# Substitutions in a minibinder against a Bacteroidota acyltransferase

Target, an acyltransferase from Bacteroidota: MPYVMVASGGQFIIGKNFSMHNGIKGNPIGSYNKCTFFVDKGARLTIGDHVGISQAALICHHSITIGNDVKIGGGVRIYDTDFHSLDAAIRAGKDDILHKAKAPVVIGNNAFIGAFSIILKGVTIGQNSIIGAGSVVTRSVPDNQIWAGNPAKFIKEA

Starting minibinder: MEERIVTIINSKGEKVKIRLRKSDSGSIQIEVIDGSLFSKDMRKIFKLAKKLFKDDSINEIDFEN

This is the structural model for those sequences.
């Protein structure tokens, strides 16, 4: 069973034929991890049609939109927030949560996100694009390209 | 788009008011108006949506595995 939390004002939208694997059953790549769907107060998590995910964490504090026919490899993390202030003094104080940055994440149709990759806030992955396994995506990826690495960079046309 | 607003008891025994929508494409939209939803509630919500929208084609997503 995945971990799910949808807070007040939150929206969770799920398209047809959504496929999910939790723990080692069906797809062991992400090991014993369970999928996590966290939708904070007033946030929106959208999953399109024919999406497959395994042991992935979708942590939504603003909006995360997954398009149609997307494959998300085992152990992928998608975060639309920094969780904390980038200012050390603010982060140490009681107001830290008020200063966390948030920006939407969009995964275009037919994208393939390689296992154990991390997609950071404000990133759009273009349609048909591929993220190599183990990548950290810090900038948006155009359509029809393969990107990989930490930080992820262009490799070739898809 | 079909819509129903319902109040349910969540897996922690608390009242939760939700708006369920079924798009023309068949997606299920869950908006929490008041309260919170958790892992065990998701299966109940999809079963409820199937009944309320009278659409046996709504796939029950297995949130138990």
């Amino acid at each position: 069973m995945p971990y799910v939390m949808v807070a007040s004002g939150g929206q969770f939208i799920i398209g047809k034929n959504f496929s999910m694997h939790n723990g080692i059953k069906g797809n062991p790549i992400g090991s014993y991890n369970k999928c996590t769907f966290f939708v904070d107060k007033g946030a929106r998590l959208t999953i399109g049609d024919h999406v497959g995910i395994s042991q992935a964490a979708l942590i939504c504090h603003h909006s995360i939109t997954i398009g149609n026919d997307v494959k998300i490899g085992g152990g992928v993390r998608i975060y639309d927030t920094d969780f904390h202030s980038l200012d050390a003094a603010i982060r140490a104080g009681k107001d830290d949560i008020l200063h966390k940055a948030k920006a939407p994440v969009v995964i275009g149709n037919n994208a393939f996100i390689g296992a154990f990759s991390i997609i950071l806030k404000g990133v759009t992955i273009g349609q048909n694009s591929i993220i190599g396994a183990g990548s950290v995506v810090t900038r948006s990826v155009p359509d029809n390209q393969i990107w990989a690495g930490n930080p992820a960079k262009f490799i070739k046309e898809a | 788009m079909e819509e129903r607003i319902v109040t349910i008891i969540n897996s922690k025994g608390e009242k939760v008011k939700i708006r369920l929508r079924k798009s023309d494409s068949g997606s299920i939209q869950i908006e929490v108006i008041d309260g919170s939803l958790f892992s065990k509630d998701m299966r109940k919500i999809f079963k409820l949506a199937k009944k309320l929208f009278k659409d046996d084609s709504i796939n029950e997503i297995d949130f138990e595995n």

All structures and binding effects described here were computed, not measured.

## 1. Ser25→Glu + Ser27→Pro

Binder Ser25, in a loop, grazed target Lys16, and binder Ser27, in strand 3, grazed target Ile13, Ile14 and Gly15. With both substitutions, the modelled complex seemed far more loosely bound, and the starting design remained the baseline.

The mutant could not be placed reliably. Proline lacks an amide hydrogen and may have distorted the strand beside binder Ile28, which paired with the target backbone, although Glu25 could also have contributed.

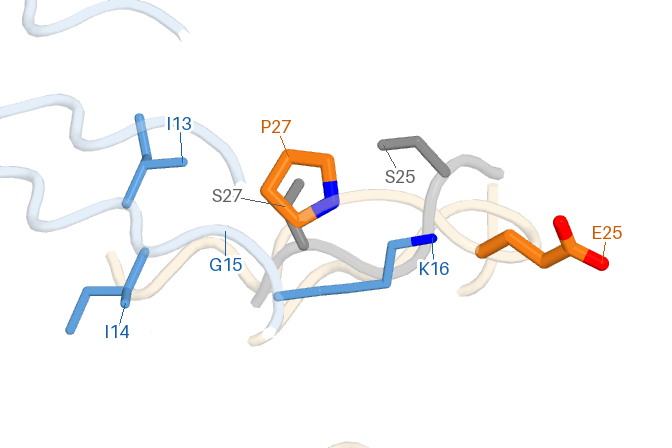
Ser25→Glu + Ser27→Pro, with old side chains in gray, new ones in orange, and target Ile13, Ile14, Gly15 and Lys16 in blue. These views use one predicted model apiece and draw its polar contacts as dashes; only those that persist from model to model count as bonds in the text.

## 2. Ile28→Val + Asn59→Pro

Binder Ile28, in strand 3, shared a backbone hydrogen bond with target Ile14; binder loop residue Asn59 brushed target Asn17. This mutant was predicted to grip the target about as well as the baseline and was not adopted.

Val28 kept the bond, consistent with both β-branched residues suiting a strand. Pro59 made no lasting contact, but there had been little to lose.

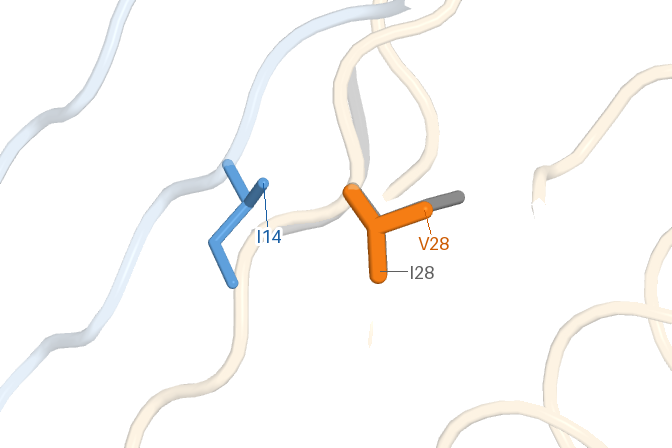
Ile28→Val beside target Ile14.

## 3. Ile30→Ser + Gly35→Leu

Binder Ile30 (strand 3) and Gly35 (the following loop) made backbone hydrogen bonds with target Phe12 and Ser8, respectively. When evaluated, the mutant was predicted to bind far more weakly than the baseline and was discarded.

No dependable binding arrangement emerged. Serine favors strands less than isoleucine does, and leucine cannot readily adopt some of glycine's backbone angles, so either could have disrupted the pairing.

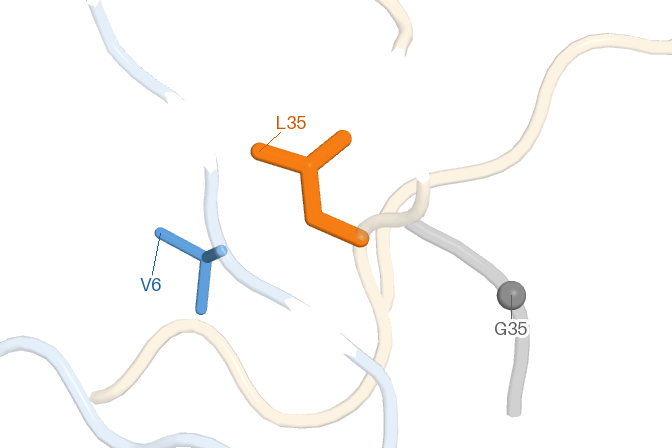
Gly35→Leu near target Val6, with the mutant laid onto the earlier design's pose.

## 4. Lys17→Ile + Lys51→Glu

Neither binder Lys17 (strand 2) nor Lys51 (helix 1) consistently touched the target. After the substitutions, the predicted affinity was higher, and the mutant became the baseline.

Neither new residue engaged the target, so contacts did not explain the gain. A steadier strand or a lower net charge might have helped.

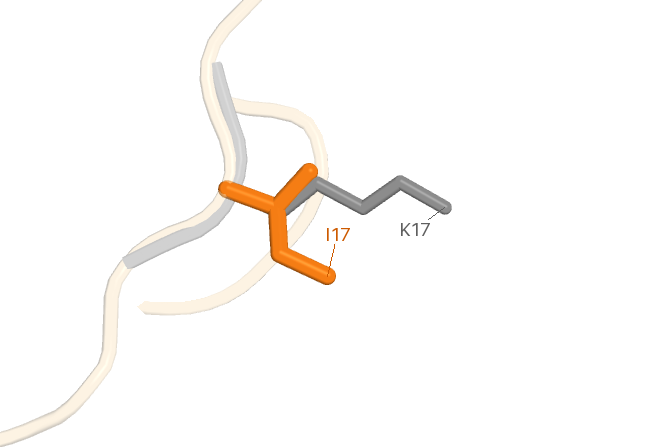
Lys17→Ile, with no target residue close enough to be drawn.

## 5. Leu37→Tyr + Glu64→Ala

In the binder's loops, Leu37 shared a backbone hydrogen bond with target Val6, and Glu64 had no persistent partner. With these substitutions, the modelled binder appeared to bind much less tightly, and the baseline stood.

Tyr37 kept the bond and pressed against target Val4 and Val6, while binder Asn65 reached target His21. These added contacts did not account for the loss; the bulkier ring may have strained the loop.

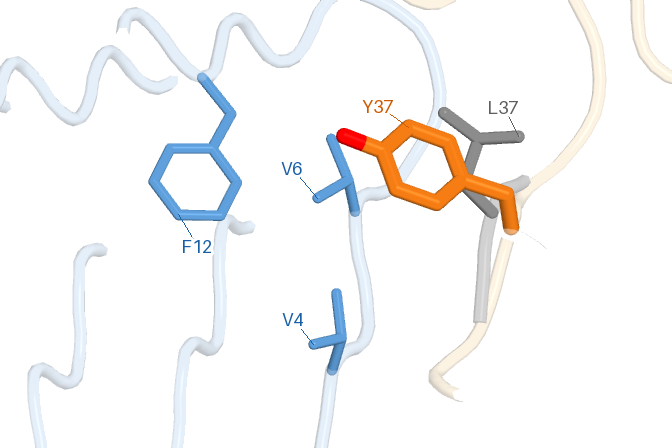
Leu37→Tyr with target Val4, Val6 and Phe12.

## 6. Ser39→Met + Met42→Trp

In binder helix 1, Ser39 rested on target Met1 and hydrogen-bonded to the backbone of target Pro2 and Val4. Binder Met42 lay against target Val4 and Phe12. With both replaced, the predicted complex seemed far more loosely bound, and neither change was kept.

The mutant's position on the target was uncertain. Methionine lacks serine's hydroxyl, and rigid tryptophan may not fit where flexible methionine did; either could have displaced the helix.

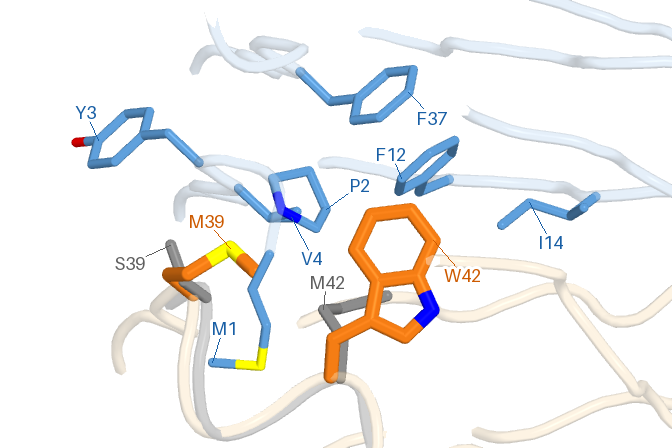
Ser39→Met + Met42→Trp with target residues including Met1, Pro2, Val4 and Phe12.

## 7. Val32→Pro + Ile61→Pro

Binder Val32, in strand 3, contacted target Val6, Ala7 and Ser8 and bonded through its backbone to target Gly9 and Gly10. Binder loop residue Ile61 had no stable contact in this baseline. The mutant was predicted to grip the target better, and both substitutions were carried forward.

Pro32 retained the contact with target Val6 and the bond to Gly9, while Pro61 met target Phe18. Binder Gln29 gained a hydrogen bond to target Gln11, and binder Phe63 engaged target Met1. Proline restricts backbone motion, so either substitution may have favored the bound shape.

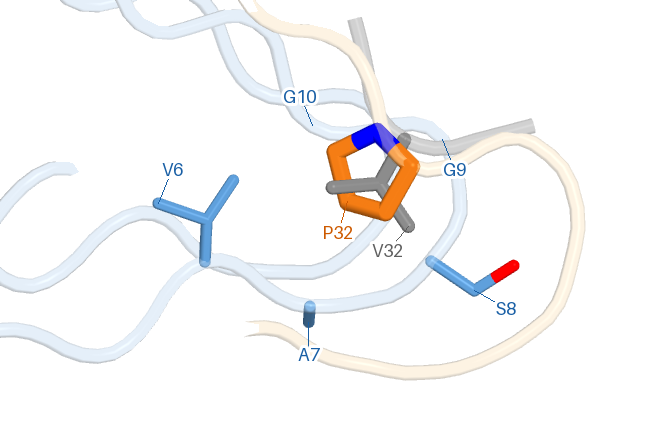
Val32→Pro beside target Val6 through Gly10.

## 8. Ser25→Asp + Phe38→Asp

Among the binder's loop residues, Ser25 skimmed target Lys16 and Phe38 leaned on target Met5. On evaluation, the mutant was computed to bind more weakly than the baseline and was set aside.

Asp25 still only skimmed target Lys16, forming no salt bridge. Asp38 left target Met5, and binder Ser39 lost its backbone-to-backbone bond with target Val4. A carboxylate was probably a poor replacement for a ring covering a nonpolar side chain.

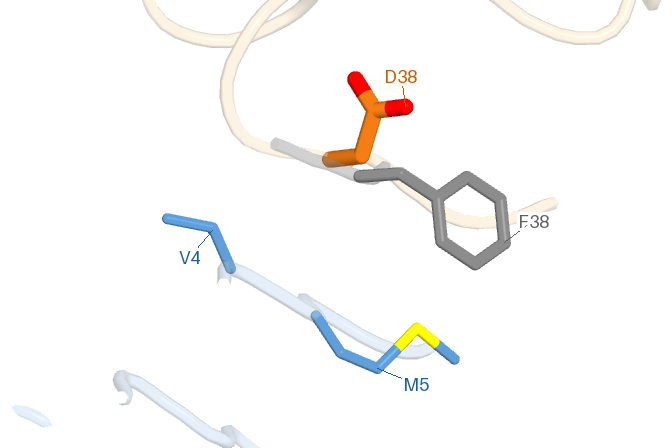
Phe38→Asp with target Val4 and Met5.

## 9. Ser39→Asp + Glu64→Leu

Binder Ser39 hydrogen-bonded to target Pro2 and Val4, and binder Glu64 grazed target Lys25. With both substitutions, the binder appeared in the prediction to bind about as tightly, leaving the baseline unchanged.

Asp39 packed against target Tyr3 and Val4 and preserved backbone pairing with the latter, while Leu64 brushed target Met20. Serine's hydroxyl therefore seemed dispensable when another small polar residue took its place.

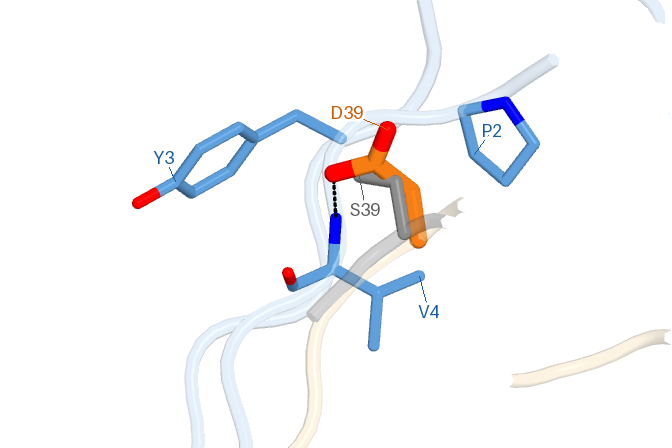
Ser39→Asp with target Pro2, Tyr3 and Val4.

## 10. Arg43→Phe + Glu64→Asp

Binder Arg43, in helix 1, lay against target Met1; binder Glu64 had only glancing contact with target Lys25. After the substitutions, the computed affinity was about the same, and the baseline was retained.

Phe43 also covered target Met1, and Asp64 stayed peripheral. Binder Asp62 gained backbone bonds to target Phe18 and Met20 as binder Phe63 released target Met1, suggesting an even trade.

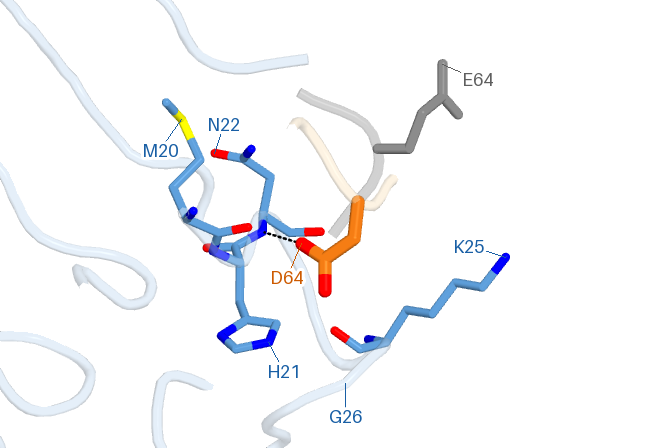
Glu64→Asp near target Met20, Asn22 and Lys25.

## 11. Ile33→Asn + Phe38→Ile

The backbone of binder Ile33, in strand 3, hydrogen-bonded to target Ser8, and binder Phe38 covered target Met5. With this pair of substitutions, the modelled complex seemed more loosely bound, and the mutant was dropped.

Asn33 lost the bond, and Ile38 only grazed target Val4 and Met5. Together with mutant 8, this suggested that position 38 needed reach as well as hydrophobicity, although neither mutant isolated it.

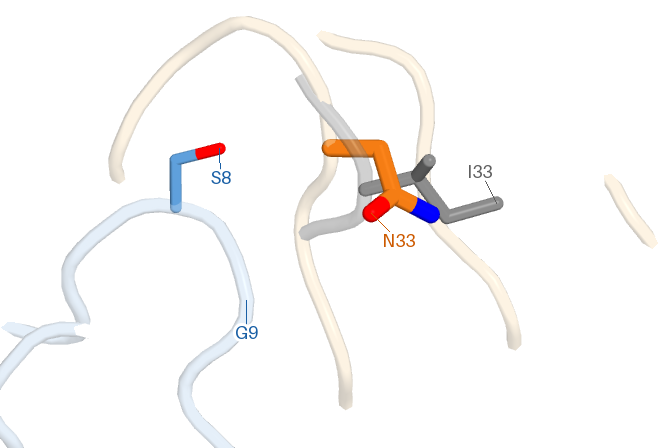
Ile33→Asn beside target Ser8 and Gly9.

## 12. Ser36→Ala + Pro61→Ile

Binder loop residue Ser36 lightly touched target Val6 through Ser8, and binder Pro61 rested on target Phe18. The mutant was expected to grip the target about equally well and was not kept.

Ala36 remained marginal, Ile61 packed against target Ile14, and binder Phe63 exchanged target Met1 for Ile14. The tolerated reversion hinted that Pro32 had mattered more than Pro61 in mutant 7.

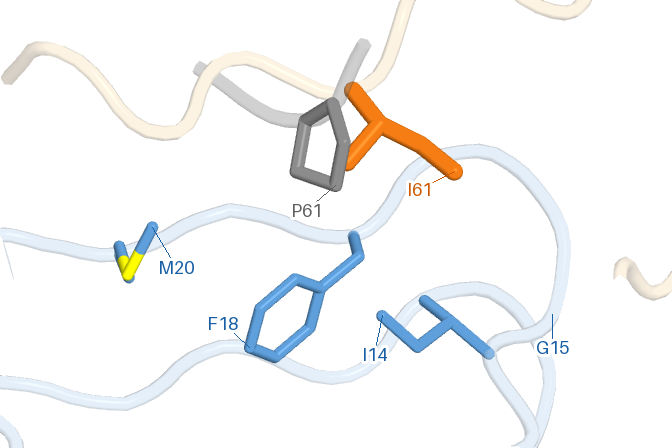
Pro61→Ile with target Ile14, Gly15, Phe18 and Met20.

## 13. Lys40→Ile + Asn65→Leu

Binder Lys40, in helix 1, had no regular partner. The binder's terminal Asn65 contacted target His21 and hydrogen-bonded to target Asn22. Once evaluated, the mutant was predicted to bind more weakly than the baseline and was rejected.

Ile40 engaged target Val4 and Val6, but Leu65 merely brushed target Lys25, and binder Ile33 and Gly35 lost their bonds to target Ser8. The new packing may have come at the cost of shifting the established interface.

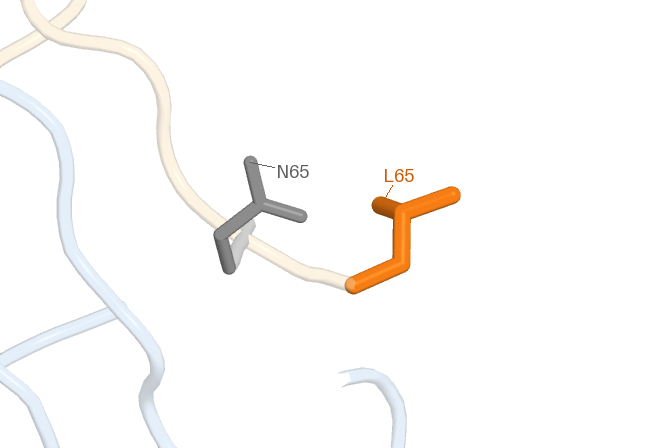
Asn65→Leu, with the old binder laid onto the new pose and no target residue near enough to be drawn.

## 14. Phe63→Thr + Asn65→Tyr

In the binder's tail, Phe63 contacted target Met1, Pro2 and Met20, and Asn65 held target His21 and Asn22. With both replaced, the modelled binder appeared to bind about as tightly, so the baseline stayed.

Thr63 kept only target Met20, whereas Tyr65 spread across target Ser19, Met20, His21 and Gly52. The new aromatic ring plausibly compensated for the one removed.

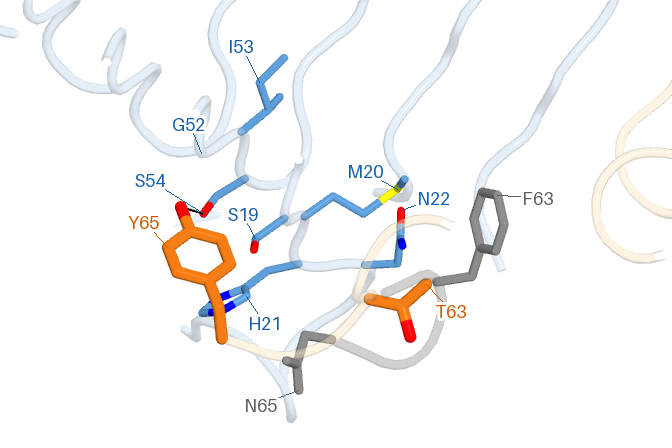
Phe63→Thr + Asn65→Tyr near target Ser19, Met20, His21 and Gly52, with the old binder laid onto the new pose.

## 15. Gln29→Ile + Glu64→Asp

Binder Gln29, in strand 3, hydrogen-bonded to target Gln11 and lay against target Ile13; binder Glu64 skimmed target Lys25. After the substitutions, the predicted affinity was higher, and this mutant became the baseline.

Ile29 stayed against target Ile13, and binder Arg21 took over the bond to target Gln11. Asp64 grazed target Met1, and binder Phe63 gained a bond to target Asn22. Strand-favoring, nonpolar isoleucine likely suited its neighbor better. Asp64 had brought no evident gain in mutant 10, but a contribution here was not excluded.

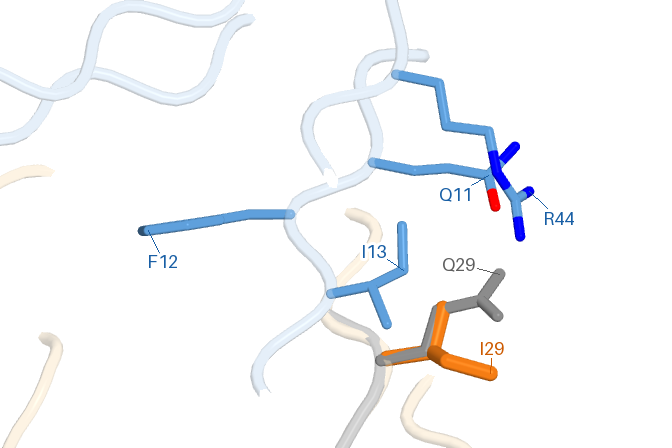
Gln29→Ile with target Gln11, Phe12, Ile13 and Arg44.

## 16. Ile28→Val + Ile29→Glu

Binder Ile28 paired with the backbone of target Ile14, and binder Ile29 covered target Ile13. With these substitutions, the computed complex seemed more loosely bound, and the baseline held.

Val28 kept its bond. Glu29 still touched target Ile13 and formed a salt bridge with target Arg44, while binder Glu31 replaced binder Arg21 in bonding to target Gln11. Because mutant 2 had tolerated Val28, Glu29 was the likelier cause: its salt bridge may not have repaid the cost of placing charge against a nonpolar side chain.

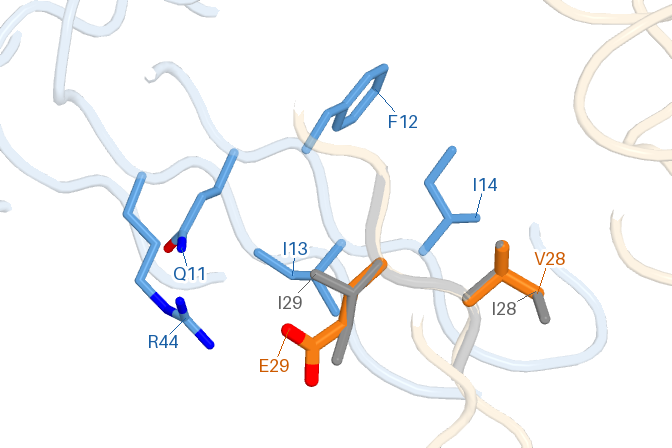
Ile28→Val + Ile29→Glu with target Gln11 through Ile14 and Arg44.

## 17. Arg21→Tyr + Lys40→Trp

Binder Arg21, in strand 2, hydrogen-bonded to target Gln11, and binder Lys40 brushed target Met1. This mutant was predicted to grip the target less well and was not adopted.

Tyr21 lost contact, binder Glu31 bonded to target Gln11 instead, and Trp40 settled on target Met1. The same exchange of partners had accompanied the decline in mutant 16, suggesting that arginine served better, though tryptophan's bulk could also have been costly.

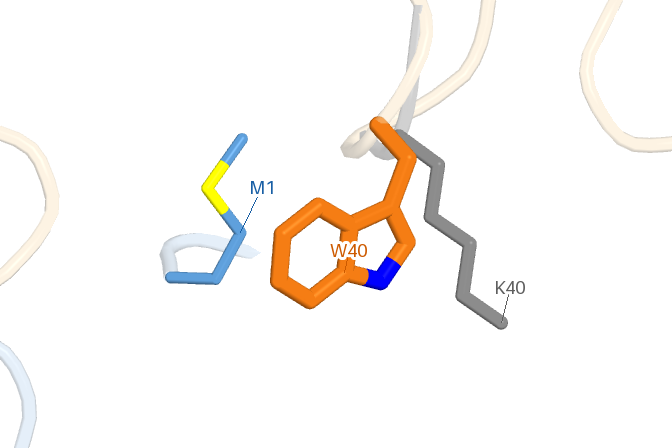
Lys40→Trp beside target Met1.

## Best design and the target's preferences

Mutant 15 was the best design, carrying Lys17→Ile + Gln29→Ile + Val32→Pro + Lys51→Glu + Ile61→Pro + Glu64→Asp. It was predicted to bind far better than the starting design, with a confidently modelled interface.

Final sequence: MEERIVTIINSKGEKVIIRLRKSDSGSIIIEPIDGSLFSKDMRKIFKLAKELFKDDSINEPDFDN

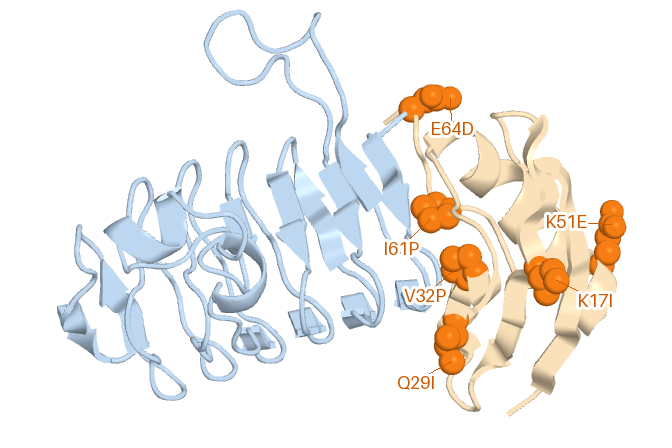
The whole final complex, with the target in pale blue, the binder in pale orange and side chains that differ from the start as orange spheres.

The predictions favored a binder whose backbone paired with the target's N-terminal region through positions 28, 30, 32, 33, 35, 37 and 39. Along binder strand 3, they favored β-branched residues at 28, 30 and 33, a nonpolar residue at 29 against target Ile13, and proline at 32, with binder Arg21 nearby to bond to target Gln11.

Beyond the strand, they favored keeping binder Gly35 and Leu37, an aromatic ring at 38 over target Met5, and a small polar residue at 39. Binder Met42 and Phe46 supplied nonpolar cover for target Val4, Phe12 and Ile14, although position 46 was never varied. The binder's tail was more permissive, accepting proline or isoleucine at 61 and an aromatic residue at either 63 or 65.

The predictions argued against proline at binder position 27, serine at 30, acidic residues at 29 or 38, leucine at 65, and bulkier or more hydrophobic replacements at 35, 37, 39, 40 and 42. Because substitutions came in pairs, these assignments remained inferences. Overall, preserving the backbone pairing seemed to matter more for predicted binding than adding contacts.